The target is a DUF4232 domain-containing protein from Micrococcaceae.

Target sequence: MQDQLGGGAAGSVYRTLRLTNTSEQTCTVEGYPGVSFVDAAGAQIGAPAAREDSAVVPLSVDPGSSVSAVLQQTNAQNYGEQCDLAPAAGLRVYPPGATDSIVLPQELPACSADSIVLMHVGPLQPAY

Starting nanobody, numbered sequentially rather than by an antibody scheme: EVQLVESGGGLVQAGGSLRLSCVASGITVADSLMAWYRQPPGNERDWVATIGKGWGLEADSVKGRFTVSRDNAKNTLYLQMNSLEPEDTATYYCWDFRSEIWGQGTLVTVSS

Modelled complex:
């Protein structure tokens, strides 16, 4: 993972969230995953990812097949005291229309302040 | 008592494939949030993939080459690894979020 070596925009890292249908049923998804930082107890830290304004299409996803969304993360340390830094244990990802979430372990600082949006997420697209 | 037993590791040439298994007892894999981690020699343990009820999520570092799945009838979690690279050499562990139990690991060695 090359998030700290100056790739992309200054202070930003782009990641692909690859979501695989692990159920036994084909599903249809449309829209954006929900993404937020969580602490070790699973509580949300700060603001969730903002949605990028991009075209949204419905996707049919068979068992074992994947879709993806681009996640842009900015460095919480680029913000002053207003950020109110807090350690995150990971990201919580809600697939569109899902009531269950998935946790991606990721130990990075986040901002407790709701006024600072550290992440932007694109719509789900077909994955290879 | 929760137990997780990984298997399927071994020596494989770059570009090859392996499927790792994690057989669980004491939990129901179908209802569990579980993950695969790996520990390269001399390095810290890195997250690889997480599987929940209807969706799995894979790390960027594996770039769609690895896919997490399960077989509920066998109470087994899988990691399908394709297009293996020498950097994938590591001991692979499964982990259950709720019980916080690790398996003992299975070694994957990828030769160039």
């Amino acid at each position: 993972m090359q998030d700290q070596l100056g790739g992309g925009a200054a202070g930003s890292v782009y990641r692909t969230l690859r979501l695989t249908n692990t159920s036994e049923q084909t599903c249809t998804v449309e829209g954006y995953p929900g993404v937020s930082f969580v602490d070790a107890a699973g509580a949300q830290i700060g603001a969730p990812a903002a949605r990028e304004d991009s075209a949204v299409v419905p996707l049919s996803v068979d068992p074992g097949s994947s879709v993806s969304a681009v996640l842009q993360q900015t460095n919480a340390q680029n913000y002053g005291e207003q950020c109110d830094l807090a350690p995150a244990a990971g990201l919580r990802v809600y697939p569109p229309g899902a009531t269950d979430s998935i946790v991606l372990p990721q130990e990075l600082p986040a901002c407790s302040a709701d006024s600072i949006v550290l992440m932007h997420v694109g719509p789900l697209q077909p994955a290879y | 008592e929760v137990q997780l037993v990984e298997s399927g590791g071994g020596l494989v040439q770059a570009g090859g494939s392996l499927r790792l298994s994690c057989v669980a007892s004491g939990i129901t894999v179908a209802d569990s949030l579980m993950a695969w981690y790996r520990q390269p020699p001399g390095n810290e343990r890195d997250w690889v993939a997480t599987i929940g009820k209807g969706w799995g999520l894979e790390a960027d570092s594996v770039k769609g080459r690895f896919t997490v799945s399960r077989d509920n009838a066998k109470n087994t979690l899988y990691l399908q690894m394709n297009s293996l690279e020498p950097e994938d050499t590591a001991t692979y562990y499964c982990w259950d979020f709720r019980s916080e139990i690790w398996g003992q690991g299975t070694l994957v060695t990828v030769s160039s």

Every structure and binding outcome here is a prediction from a modelled interface, not a measurement.

Round 1. What does E58→Y, in the binder's CDR2, do to the starting design?

Result: It ranks worse. In the parent, the best design so far, E58 hydrogen-bonds to target T20. Tyrosine replaces a flexible acid with a bulky neutral ring that may fit poorly here, though the mutant cannot be placed reliably enough to tell.

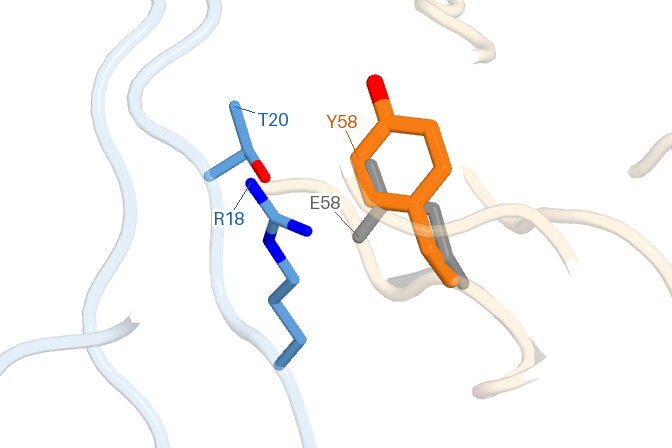
E58→Y beside target R18 and T20, with the old side chain gray, the new one orange and target residues blue. Here and below, any dashes link polar atoms that lie close in one sampled model; the text goes by what most predictions agree on, which may be fewer bonds.

Round 2. How does F97→Y in the binder's CDR3 fare?

Result: The mutant comes out behind in the prediction. F97 rests against target V103 and P105, and with tyrosine the binding mode becomes uncertain. The only addition is a hydroxyl, which may lack a partner on this nonpolar patch.

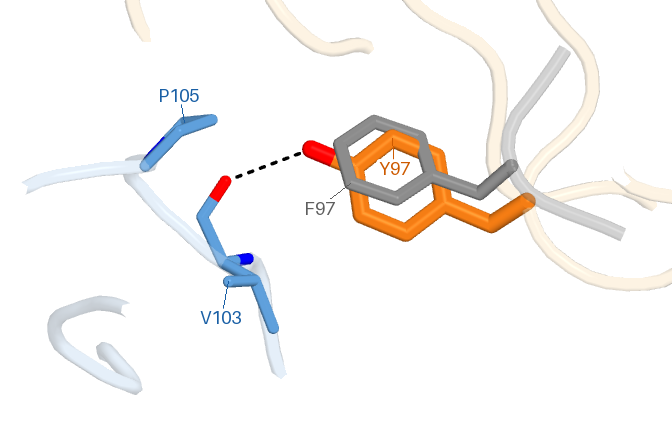
F97→Y with target V103 and P105.

Round 3. What follows from L57→F in the binder's CDR2?

Result: Phenylalanine ranks worse. L57 sits among target L19, V93, I102 and L104, while the mutant has no dependable placement. Both side chains are hydrophobic, so the likely difficulty is fitting a larger, flat ring into this aliphatic cluster.

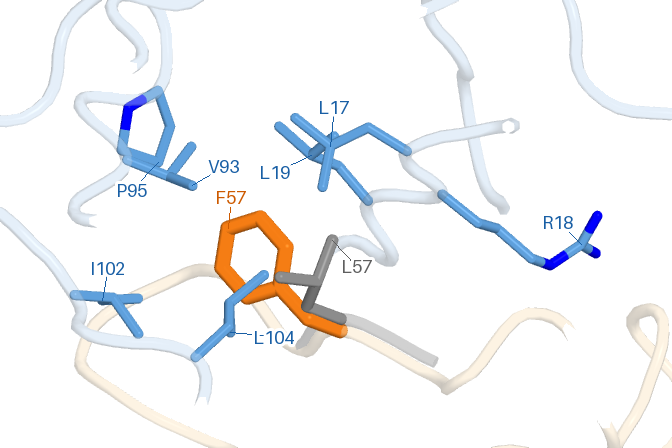
L57→F among target residues including L19, V93, I102 and L104.

Round 4. How does G56→H in the binder's CDR2 compare with the parent?

Result: It falls behind in the prediction. G56 makes a backbone-to-backbone hydrogen bond with target T20. Where main chains approach so closely, an imidazole ring could be hard to accommodate, although the mutant's own contacts are unresolved.

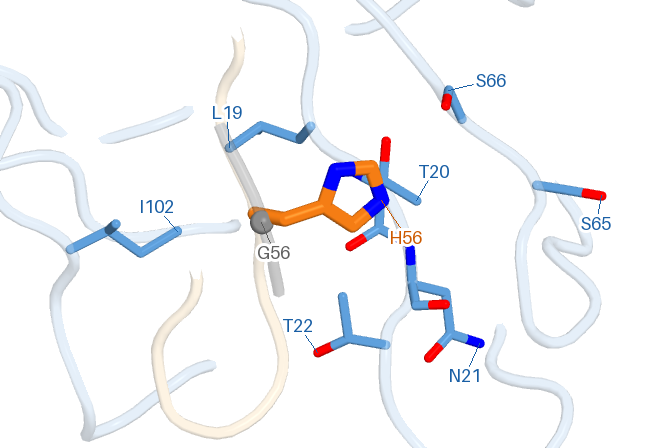
G56→H laid onto the parent's pose, near target L19, T20, N21 and T22.

Round 5. What is the effect of G52→Q, also in the binder's CDR2?

Result: The design ranks worse. G52 only grazes target T22, and the glutamine version yields no trustworthy complex. So slight a contact does not explain the loss; the loop itself may need a small residue here.

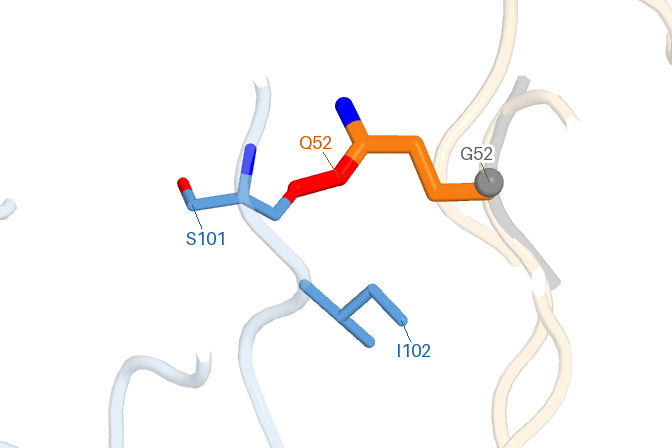
G52→Q near target S101 and I102.

Round 6. Where does L33→I, in the binder's CDR1, rank?

Result: Worse than the parent. L33 lies against target I102 and V103, but the isoleucine variant's position is uncertain. Isoleucine is the same size and branches closer to the backbone, which may make this patch harder to reach.

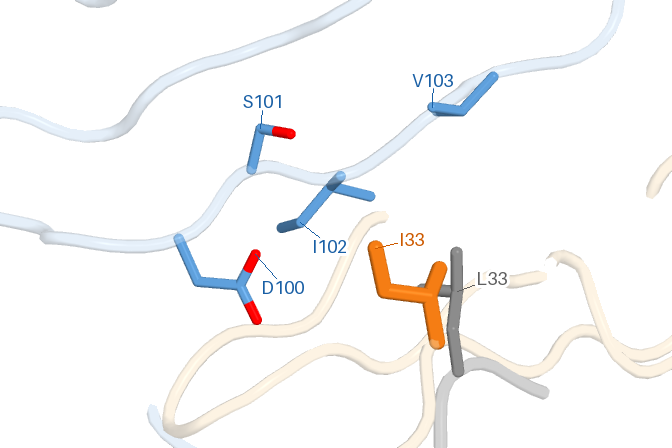
L33→I with target D100, S101, I102 and V103.

Round 7. What happens with W55→F in the binder's CDR2?

Result: It comes out behind in the prediction. W55 is surrounded by target L19, T20, N21, C27, V29, V61, V67, P95 and I102, and its backbone hydrogen-bonds to target T22. The mutant finds no convincing fit, plausibly because a single ring underfills this largely hydrophobic pocket.

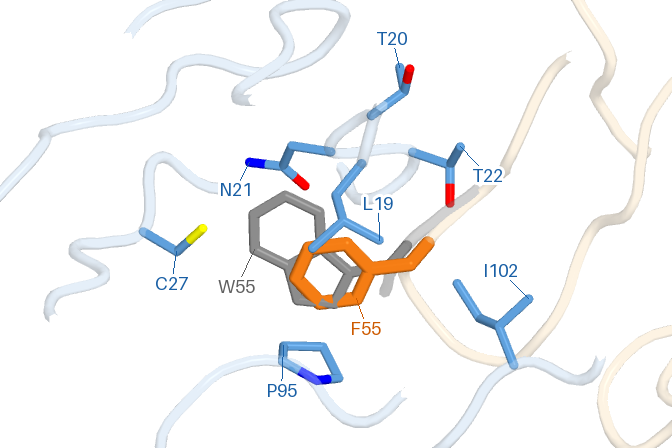
W55→F among target residues including L19, C27, P95 and I102.

Round 8. How does the binder respond to G56→P in CDR2?

Result: Proline ranks worse. Glycine's main-chain hydrogen bond to target T20 gives way to an uncertain complex. Proline has no amide hydrogen and restricts backbone angles, and either feature could disturb pairing with the target strand.

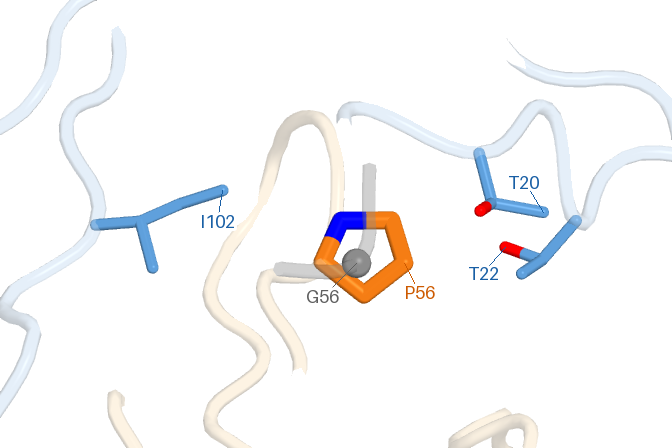
G56→P with target T20, T22 and I102.

Round 9. And G56→S, at the same binder position?

Result: Serine also lands behind the parent in the prediction. No reliable structure shows whether the bond to target T20 survives. Since serine is small, the loss suggests that glycine's backbone freedom, or its lack of any side chain, matters here.

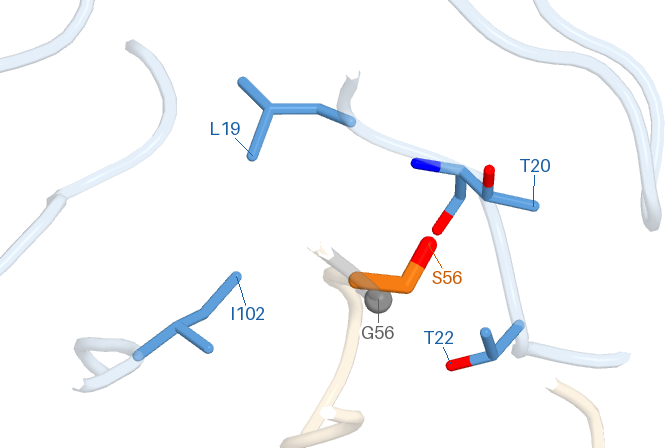
G56→S laid onto the parent's pose, with target L19, T20, T22 and I102.

Round 10. What does I51→T in the binder's CDR2 change?

Result: The ranking worsens. I51 leans on target T22, whereas the mutant's contacts cannot be assigned with confidence. Threonine keeps the branched shape but is smaller and more polar, so it may give less support to that contact or to the loop.

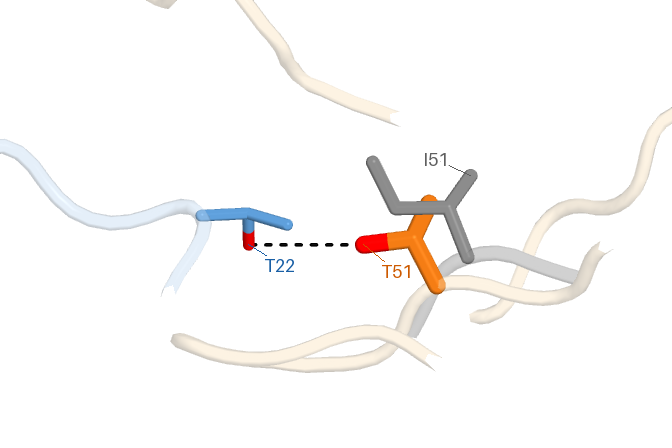
I51→T next to target T22.

Round 11. How does L57→I in the binder's CDR2 fare?

Result: It ranks better and becomes the parent. I57 touches the same target residues as leucine did, L19, V93, I102 and L104, while binder L33 loses its contact with target V103. These contacts do not explain the gain; isoleucine's shape may simply suit the cluster or the local backbone better.

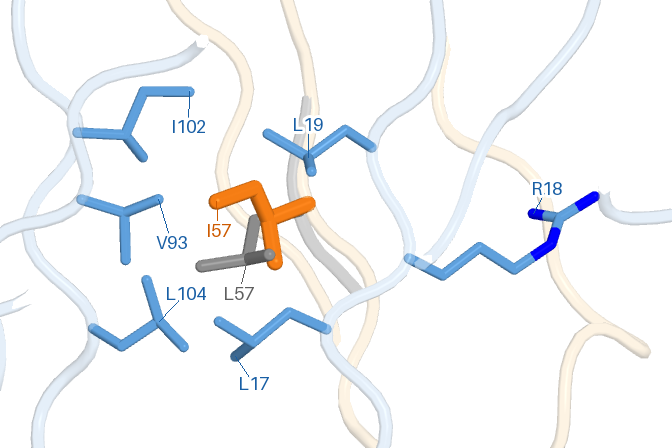
L57→I among target residues including L19, V93, I102 and L104.

Round 12. With I57 carried forward, what does T50→Y in the binder's CDR2 do?

Result: It comes out far behind in the prediction. The compact T50 sits against target I102, and with tyrosine no clear binding mode emerges. A large aromatic ring probably has too little room between the two proteins.

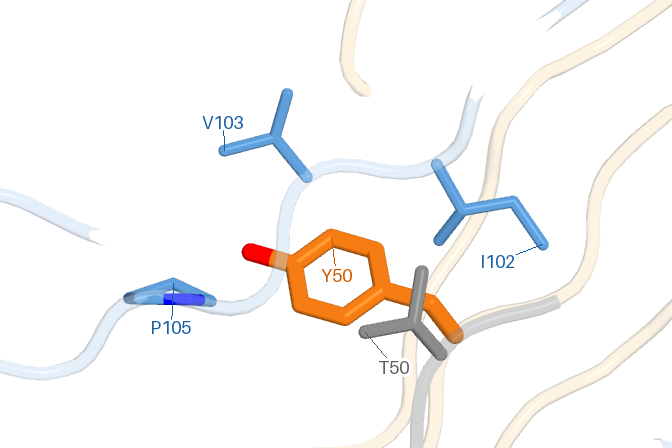
T50→Y with target I102, V103 and P105.

Round 13. Where does G56→N in the binder's CDR2 place the design?

Result: Far behind the parent in the prediction. G56 still pairs with the backbone of target T20, while the mutant's placement is unreliable. Asparagine can often adopt backbone angles typical of glycine, but that is apparently not enough here.

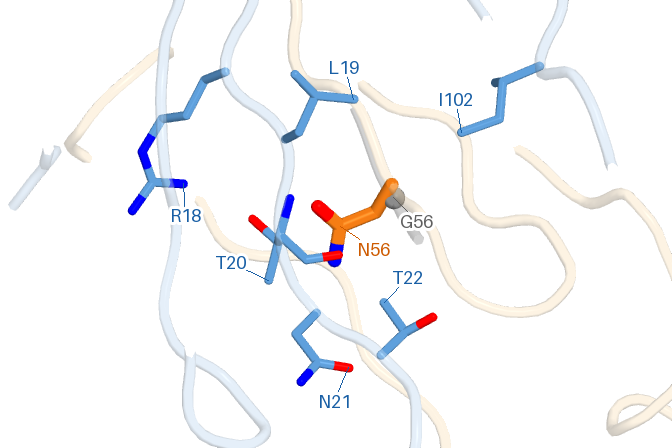
G56→N laid onto the parent's pose, near target residues including L19, T20 and T22.

Round 14. What comes of G54→K in the binder's CDR2?

Result: It ranks about level with the parent, and G54 stays. Both residues hydrogen-bond to target T22 through their backbone, including a bond to its main chain. The lysine side chain adds no contact, which may be why it makes so little difference.

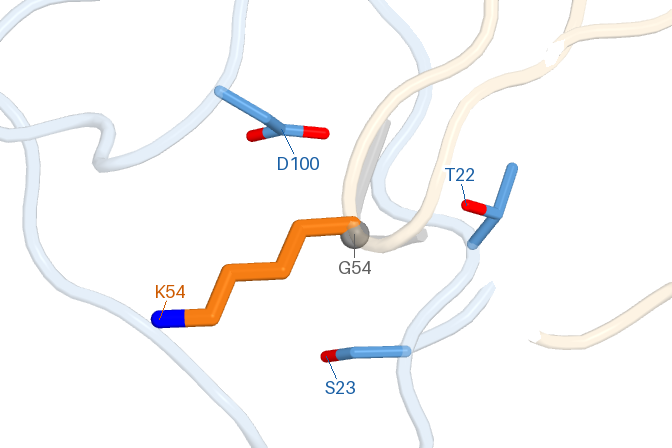
G54→K near target T22, S23 and D100.

Round 15. How does I57→R in the binder's CDR2 compare?

Result: Arginine ranks far worse. I57 nestles among target L19, V93, I102 and L104, and the mutant has no credible bound arrangement. Burying a long, charged side chain among nonpolar ones is expected to be costly.

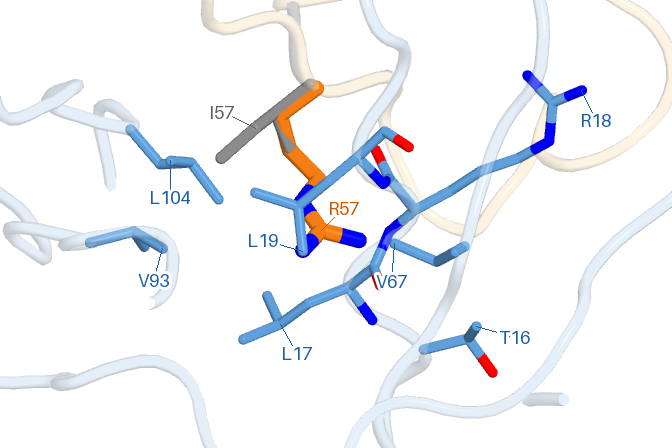
I57→R laid onto the parent's pose, among target residues including L19, V67, V93 and L104.

Round 16. What is the effect of E58→D in the binder's CDR2?

Result: It comes out far ahead in the prediction and joins I57 in the new parent. E58 hydrogen-bonds to target T20; D58 instead lies against target R18 and forms a salt bridge with it. The shorter acid appears to hold its charge in a better place, a likely source of the gain. Nearby packing shifts too: binder L33 regains target V103, and binder I57 trades target V93 for L17.

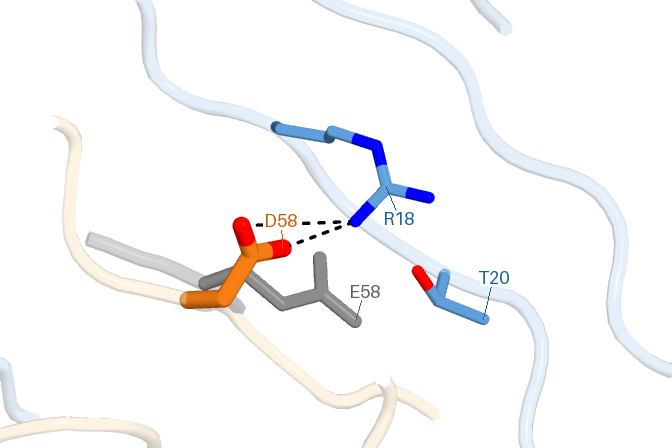
E58→D with target R18 and T20.

Round 17. On this parent, what does G56→V in the binder's CDR2 do?

Result: It ranks worse. V56 keeps the backbone hydrogen bond to target T20 and adds contact with target T22. However, binder W55 loses target V61, and binder I57 shifts from target L17 back to V93. A side chain at 56 may disturb how its neighbours are seated, which would also fit the other substitutions here.

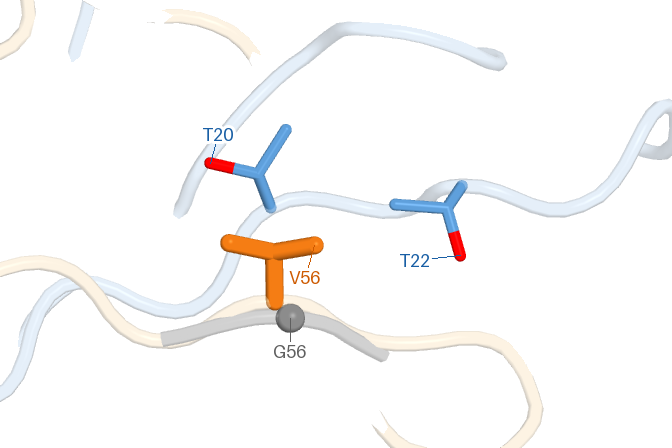
G56→V beside target T20 and T22.

Round 18. How does L33→M in the binder's CDR1 fare?

Result: Methionine ranks better and is kept. In this parent L33 touches only target V103, whereas M33 reaches both I102 and V103. Binder I57 also moves from target L17 to V93. A longer, unbranched side chain probably spreads over the patch more easily, consistent with the poorer showing of isoleucine at 33.

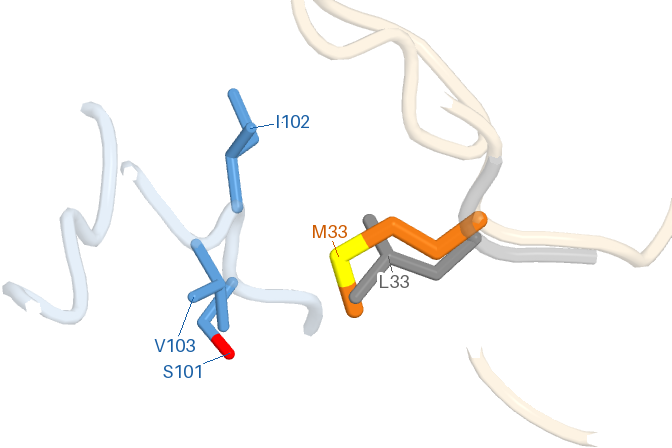
L33→M with target S101, I102 and V103.

The best design overall is L33→M/L57→I/E58→D. It ranks far better than the start, and its interface is predicted with confidence.

Final sequence: EVQLVESGGGLVQAGGSLRLSCVASGITVADSMMAWYRQPPGNERDWVATIGKGWGIDADSVKGRFTVSRDNAKNTLYLQMNSLEPEDTATYYCWDFRSEIWGQGTLVTVSS

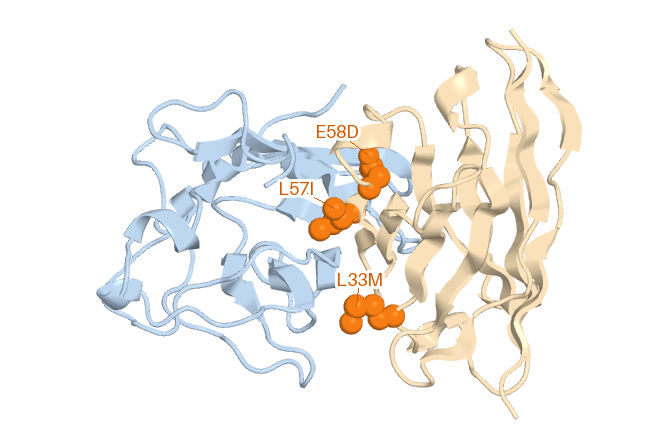
The whole final complex, with the target pale blue, the binder pale orange and the side chains changed by L33→M/L57→I/E58→D as orange spheres.

The predictions favor a binder whose CDR2 runs along target T20 to T22, making backbone hydrogen bonds while setting hydrophobic side chains into the adjoining surface. Binder W55 makes the broadest contact, in the pocket around target L19, V29, V67 and P95, and is preferred to phenylalanine. Binder position 57 suits an aliphatic residue, with isoleucine ahead of leucine. At binder position 58, a short acid paired with target R18 gives the largest predicted gain.

They also favor nonpolar cover over target I102 to P105, supplied by the binder's flexible M33, compact T50 and aromatic W47 and F97. In the final model the framework contributes as well, with binder D60 meeting target R15 and T16 and the backbone of binder F66 bonding to target R18, though no mutation tests these contacts.

On the binder, the predictions argue for keeping glycine at 56, where every replacement tried ranks worse, whereas position 54 tolerates lysine. They weigh heavily against arginine at 57, tyrosine at 50 and asparagine at 56. They also disfavor phenylalanine at 57, tyrosine at 58 or 97, glutamine at 52, threonine at 51 and isoleucine at 33. What they reward on this target is keeping each position's chemical character while adjusting its length or branching.